# Worked problems in nanobody design against an rRNA methyltransferase domain

The target is the RNA-binding, PUA-like domain-containing protein annotated as rRNA small subunit methyltransferase F; the chain used here may be only one domain of it. Enzymes of this family add methyl groups to ribosomal RNA.

Target sequence: MRAFILKYLRDRFSIQKKIFSNYSFIIKGEKIWIVYKDVLEKNLDGLNIESVGLLFGRYFKRQERFKPTTNALQIFGRYATKNIVELNEKEKDMYIKGYDLEKKLNLEEGYVIIKFKNDILGCGLYRNGKIKNQIPKARKIF

The binder is a nanobody, a single antibody domain that reaches its target mainly through three loops, CDR1, CDR2 and CDR3.

Starting design: DVQLQASGGGSVQAGGSLRLSCVASQNLYDFVDVGWYRQVPGSQRERVALILGRRTFYAGSVEGRFTISRDNAKNSIYLQMNNLKPEDSAVYYCRAYGEDEYWGQGTQVTVSS

Predicted complex (target, then binder):
Amino acid sequence: MRAFILKYLRDRFSIQKKIFSNYSFIIKGEKIWIVYKDVLEKNLDGLNIESVGLLFGRYFKRQERFKPTTNALQIFGRYATKNIVELNEKEKDMYIKGYDLEKKLNLEEGYVIIKFKNDILGCGLYRNGKIKNQIPKARKIF
Amino acid sequence: DVQLQASGGGSVQAGGSLRLSCVASQNLYDFVDVGWYRQVPGSQRERVALILGRRTFYAGSVEGRFTISRDNAKNSIYLQMNNLKPEDSAVYYCRAYGEDEYWGQGTQVTVSS
Repeated sequence: MRAFILKYLRDRFSIQKKIFSNYSFIIKGEKIWIVYKDVLEKNLDGLNIESVGLLFGRYFKRQERFKPTTNALQIFGRYATKNIVELNEKEKDMYIKGYDLEKKLNLEEGYVIIKFKNDILGCGLYRNGKIKNQIPKARKIF
Repeated sequence: DVQLQASGGGSVQAGGSLRLSCVASQNLYDFVDVGWYRQVPGSQRERVALILGRRTFYAGSVEGRFTISRDNAKNSIYLQMNNLKPEDSAVYYCRAYGEDEYWGQGTQVTVSS
């Protein structure tokens, strides 16, 4: 799973694998957690993953698709140089309210990093000239 | 080229408090993680506290006693150390990690019984 995730991040976003050299991934069902490597030096029995790690993404086995979380992109997406969508202020205001955006881009279909100035807002899904909003319901500003 | 300047160490009696500060030469938002480590002579550096995104993580030996925080406007990270014990005596290093790893020069904390 680690090699797959790192290959995806390199191929899709040009995020270098060295950024993750101090981290390990723990898979629990469809959830992929990132933990600092020193956690693996401890007894993992009865481990509350939420107390030692961060939800990094989900792997949807049926669709063979990895989706990073908004939080993962906010931390690691600053090192991306590919498939980044810059929003203007009006688009940013619509996006943080949960709206999809009409925006024709010269990009491959798939997940994109949504950025406004120096802020990564999260993940979008680019398809057919549209960016579908991927901000979790709990993070929307209404 | 990132520089980290640690300060705030000193000598205290057991049960006392200290606050460590670390000032970075650039915006802390540019890093994947920031944190505090400590080292006793003859031992490896151990992670004491970490900020990763919005989450904080602590070594078990300091949880409930130490609090890491950051002030992005001042490019600073802090470690509030309460209820200090002699086993907390060490050189404390701040660290910032991104494309490269950056360490502060260290600040000595000495806790007497």

Residues are numbered sequentially along each chain, not by an antibody scheme. The site on the target mixes greasy and aromatic residues (I19, Y23, I34, Y36, V52, L54, I75, F76, Y79) with basic K18 and R78, acidic D38 and E50, and small or polar S21, N22, S51 and G53. Every structure here is modelled, and every effect on binding is a computed estimate of the interface, not a laboratory result.

1. Problem: The running best is the starting design. What do the mutations R55H, in CDR2, and E101L, in CDR3, do together? Solution: The predicted effect is strongly negative, and the running best stays. Binder R55 had hydrogen-bonded through its side chain to the backbone of target E50 and G53, while E101 made only slight contact with target N22. Neither new side chain is placed reliably in the model. Histidine is shorter than arginine and may not hold the same bonds, but the pair cannot be separated here.

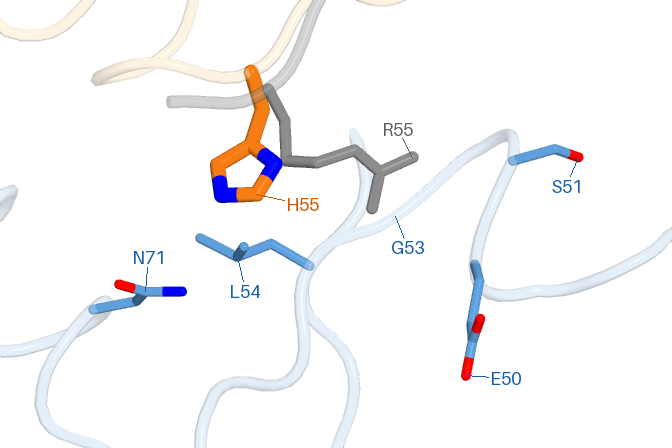
Close-up of R55H near target E50, S51, G53 and L54, with the old side chain gray, the new one orange and the target's residues blue. The close-ups each come from a single predicted structure, whose polar contacts are dashed; the text counts only contacts that most of the models share.

2. Problem: The starting design still leads. Can CDR3 accept R95Y? Solution: No; the predicted effect is strongly negative, and the mutation is dropped. Binder R95 had hydrogen-bonded to target Y36, and the model offers no dependable position for the tyrosine. Tyrosine can also hydrogen-bond, so the loss may lie in arginine's positive charge or its length.

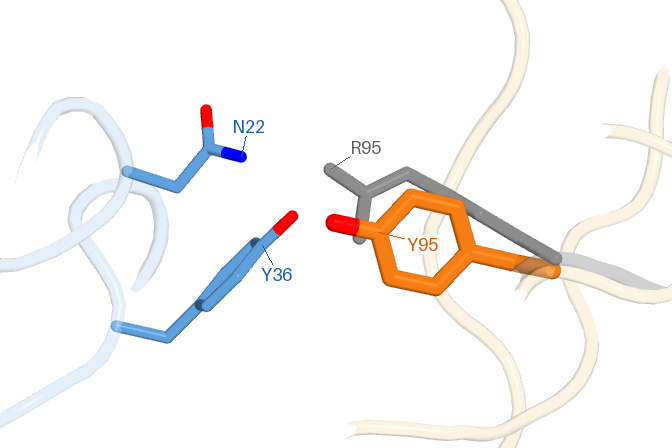
Close-up of R95Y, laid onto the earlier design's pose, with target N22 and Y36.

3. Problem: From the same running best, F57I swaps an aromatic CDR2 side chain for a branched aliphatic one. Is greasiness enough? Solution: The predicted effect is plainly negative, so F57 stays. Its ring had rested against target S51, V52 and G53, and the isoleucine has no trustworthy placement there. Isoleucine is nonpolar too, which suggests that the size or flatness of the ring matters.

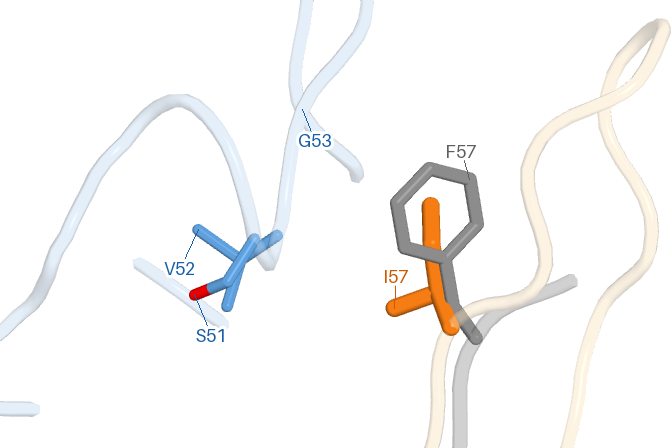
Close-up of F57I with target S51, V52 and G53.

4. Problem: Still from the starting design, Y29S in CDR1 is combined with F57R in CDR2. How does the pair fare? Solution: A strongly negative predicted effect rules it out. Y29 had packed against target R78 and bonded to it through its own backbone; F57 had covered target S51, V52 and G53. Neither replacement is modelled with confidence. A charged arginine probably suits F57's place poorly, though this design alone cannot say which mutation does the harm.

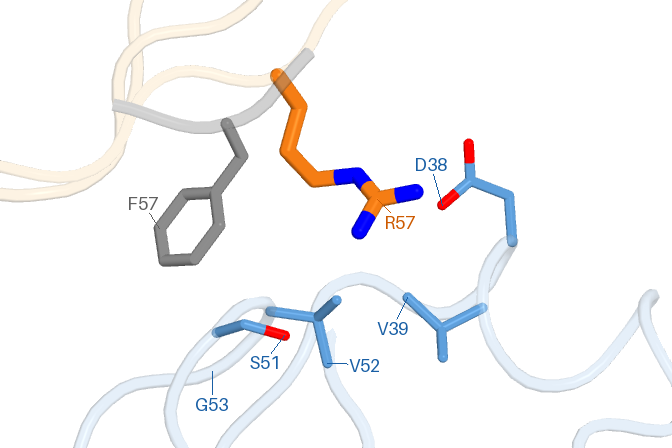
Close-up of F57R with target D38, V39, S51, V52 and G53.

5. Problem: Y29W is tried alone on the unchanged running best. Does a larger aromatic ring help CDR1? Solution: The predicted effect is close to nil, and the running best is kept. W29 retains the backbone hydrogen bond to target R78 but not the packing against it, and binder E99 loses its packing on target I19. The surviving bond comes from the backbone, which may be why the change of ring matters so little.

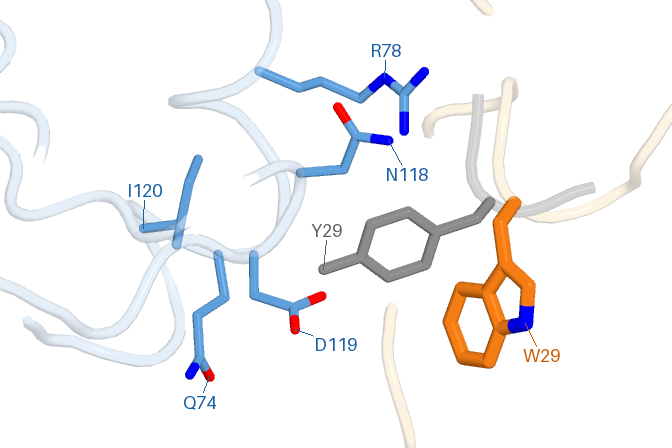
Close-up of Y29W with target Q74, R78, N118, D119 and I120.

6. Problem: The starting design is still the one to beat. R55K exchanges one basic CDR2 side chain for another; is anything gained? Solution: The predicted effect is positive, and the design with K55 becomes the running best. K55 keeps the side-chain hydrogen bonds to the backbone of target E50 and G53, and adds packing against target L54. Lysine is long and positively charged, like arginine, which probably lets it fill the same role.

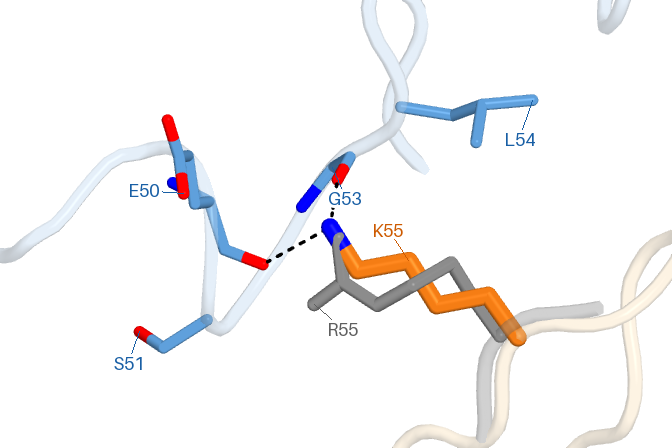
Close-up of R55K with target E50, S51, G53 and L54.

7. Problem: On the K55 design, Y97F removes one hydroxyl group from CDR3. What does that cost? Solution: Almost nothing: the predicted effect is about neutral, and Y97 remains. In the running best, Y97 hydrogen-bonded to target S21 and to the backbone of K18 and I19, and packed on I19, N22 and Y23. F97 keeps only the packing on I19. Those polar contacts apparently add little overall, perhaps because the nonpolar ring still suits I19.

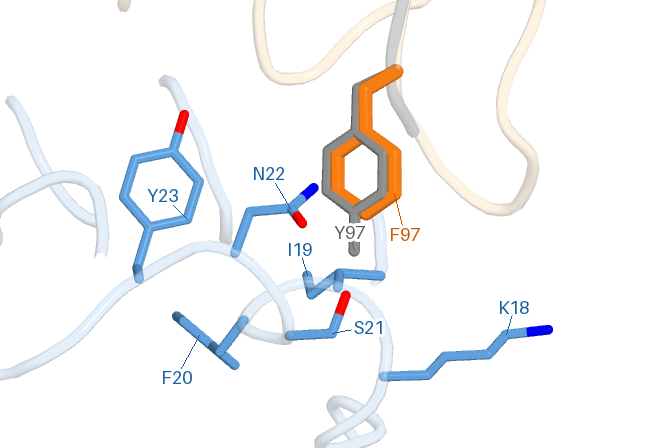
Close-up of Y97F with target K18, I19, F20, S21, N22 and Y23.

8. Problem: The running best still carries R55K alone. Does CDR1 tolerate D33F? Solution: It does not; the predicted effect is strongly negative, and D33 is kept. Binder D33 had hydrogen-bonded to target Y23, and the phenylalanine finds no reliable place in the model. The likely reason is that its side chain cannot form a hydrogen bond.

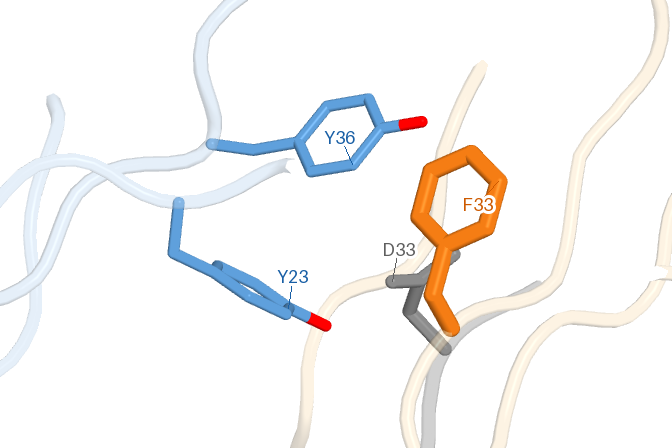
Close-up of D33F with target Y23 and Y36.

9. Problem: R95L puts a nonpolar side chain in CDR3 of the K55 design. Is the result any different from that of R95Y? Solution: Again the predicted effect is strongly negative, and R95 stays. The arginine's hydrogen bond to target Y36 has no dependable replacement. Leucine and tyrosine differ greatly, but both lack arginine's positive charge, which may be what this position needs.

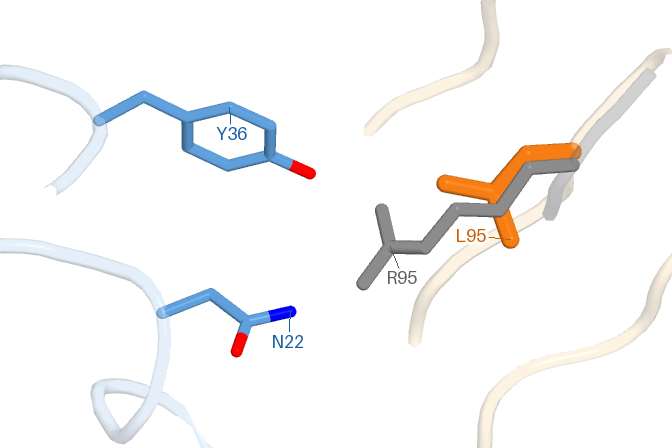
Close-up of R95L with target N22 and Y36.

10. Problem: Y29S now appears without a partner, on the K55 design. Does CDR1 need a large side chain here? Solution: Apparently not, since the predicted effect is roughly nil; the running best does not change. Both Y29 and S29 make a backbone hydrogen bond to target R78, a bond that does not rely on the side chain. By inference, F57R did most of the damage in problem 4, although that pair was judged on the starting design.

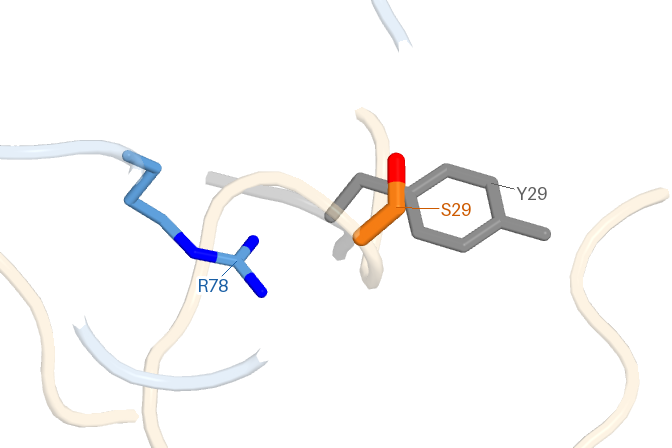
Close-up of Y29S with target R78.

11. Problem: G53L gives the binder's own G53, in CDR2, a bulky side chain. Is there room for it on the K55 design? Solution: The predicted effect is strongly negative, and the glycine is retained. It had only grazed target I75, and the leucine cannot be placed with confidence. Size is the probable obstacle, as glycine has no side chain beyond a hydrogen.

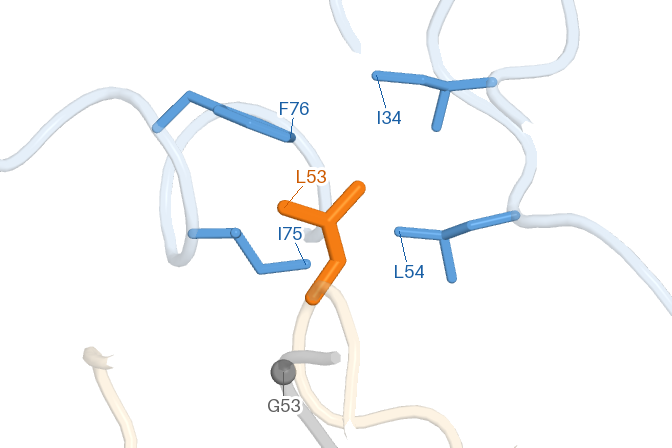
Close-up of G53L, laid onto the earlier design's pose, with target I34, L54, I75 and F76.

12. Problem: With K55 still the only change carried, E99L replaces an acidic CDR3 residue with a greasy one. What follows? Solution: A positive predicted effect, so E99L joins R55K in the running best. E99 had packed on target I19 and Y79; L99 packs on K18 and Y79, while binder V32 picks up I19. Binder Y97 loses its hydrogen bond to target S21. A nonpolar side chain is probably the better match for a position that works by packing.

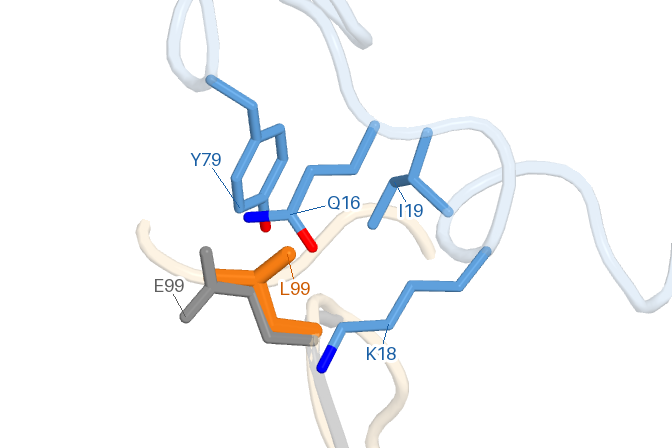
Close-up of E99L with target Q16, K18, I19 and Y79.

13. Problem: On the K55 and L99 design, D33E keeps the acid in CDR1 but lengthens it. Is the charge sufficient? Solution: The predicted effect is strongly negative, and D33 stays. Yet E33 still hydrogen-bonds to target Y23 and also packs on Y36. Binder L50 gains Y36 and L99 gains I19, while V32 loses I19. These contacts do not explain so large a drop; the extra length may strain the fit.

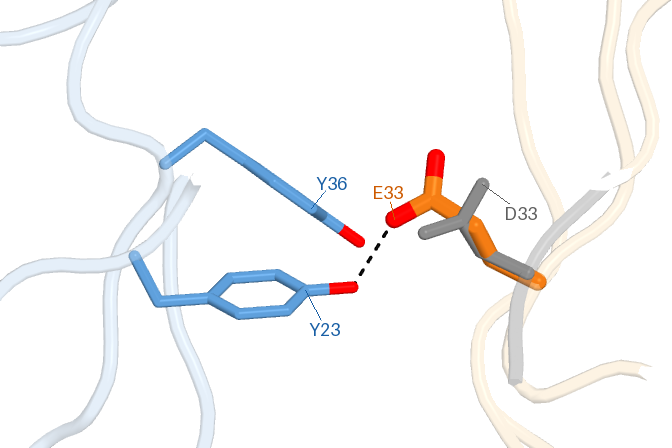
Close-up of D33E with target Y23 and Y36.

14. Problem: The running best is unchanged. T56A trims a CDR2 residue; can it matter? Solution: The predicted effect is positive, and T56A is carried forward with R55K and E99L. Neither T56 nor A56 has a steady contact with the target. Elsewhere, binder L50 gains packing on target Y36 and V32 loses packing on Y23. This mixed exchange leaves the improvement unexplained.

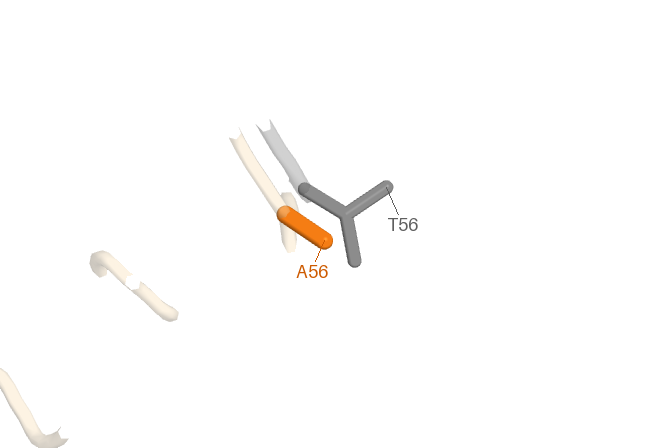
Close-up of T56A, where no target residue is close enough to be drawn.

15. Problem: L52F and F57L, both in CDR2, enter together on the K55, A56 and L99 design. Does moving the aromatic ring pay? Solution: The predicted effect is plainly negative, and both are dropped. F52 extends the packing of L52 on target Y23, L54 and I75 to I34 and F76. L57, however, touches only V52, where F57 also covered S51, G53 and L54. K55 loses its bond to the backbone of G53, although V32 gains packing on Y23 and a backbone hydrogen bond to Y79. Losing the ring at 57 may outweigh the gains, but the pair is not separated.

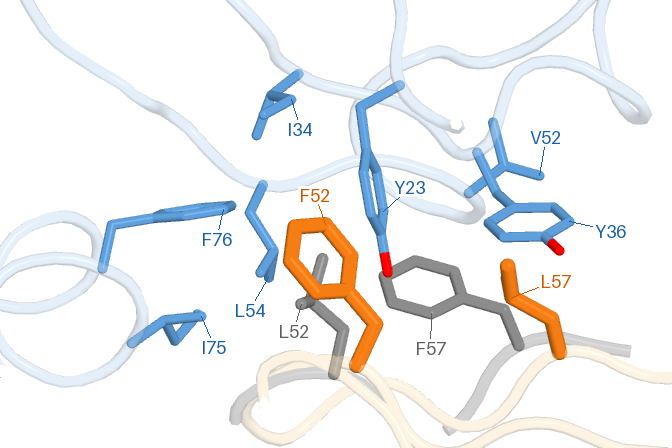
Close-up of L52F and F57L with target Y23, I34, Y36, V52, L54, I75 and F76.

16. Problem: The same running best receives D30G in CDR1 and Y97F in CDR3. How do they do as a pair? Solution: The predicted effect is positive, and both are adopted. G30 keeps the backbone hydrogen bond to target Y79 that D30 made. F97 still packs on I19 but gives up the bond to the backbone of K18, and V32 gains a backbone hydrogen bond to Y79. Removing an aspartate charge that made no listed contact may help, but Y97F was neutral alone on an earlier design and D30G was never tested alone, so the credit stays shared.

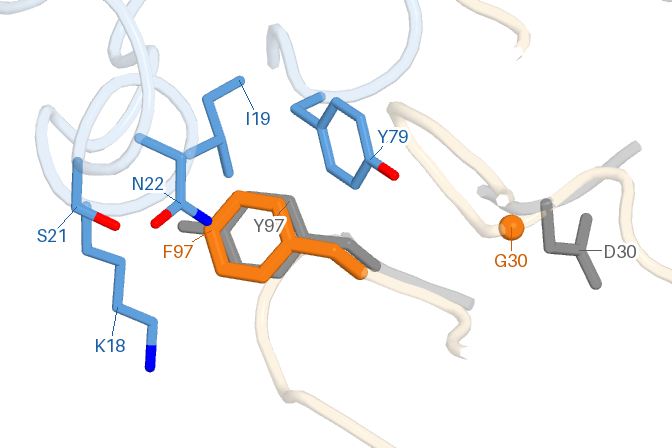
Close-up of Y97F and D30G with target K18, I19, S21, N22 and Y79.

The overall best is this last design, carrying D30G, R55K, T56A, Y97F and E99L. Its predicted gain over the starting design is large, and its interface is modelled with confidence.

Final design: DVQLQASGGGSVQAGGSLRLSCVASQNLYGFVDVGWYRQVPGSQRERVALILGRKAFYAGSVEGRFTISRDNAKNSIYLQMNNLKPEDSAVYYCRAFGLDEYWGQGTQVTVSS

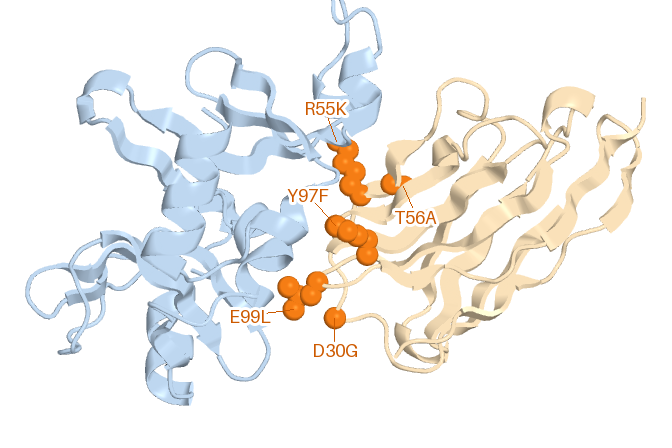
The whole final complex, with the target pale blue, the binder pale orange and the side chains that differ from the start as orange spheres.

What does this target want from a binder? The predictions favor a long, basic side chain at 55, where lysine reaches the backbone of target E50 and G53 and packs on L54. They favor phenylalanine at 57, against S51 to L54: arginine and leucine failed there only in pairs, but isoleucine also failed alone. At 33 they favor aspartate specifically, since neither phenylalanine nor the longer glutamate serves beside Y23.

Position 95 favors arginine over tyrosine or leucine, though its bond to Y36 is not among the confident contacts of the final model. In CDR3, a greasy residue at 99 suits K18, I19 and Y79, and an aromatic ring at 97 lies well on I19, with or without its hydroxyl. Position 29 is permissive, because its lasting contact with R78 comes from the backbone. Glycine at 30 and alanine at 56 accompany predicted gains whose causes remain open.

The changes to avoid are bulk at the binder's G53, charge in place of the ring at 57, and the loss of the basic side chain at 95.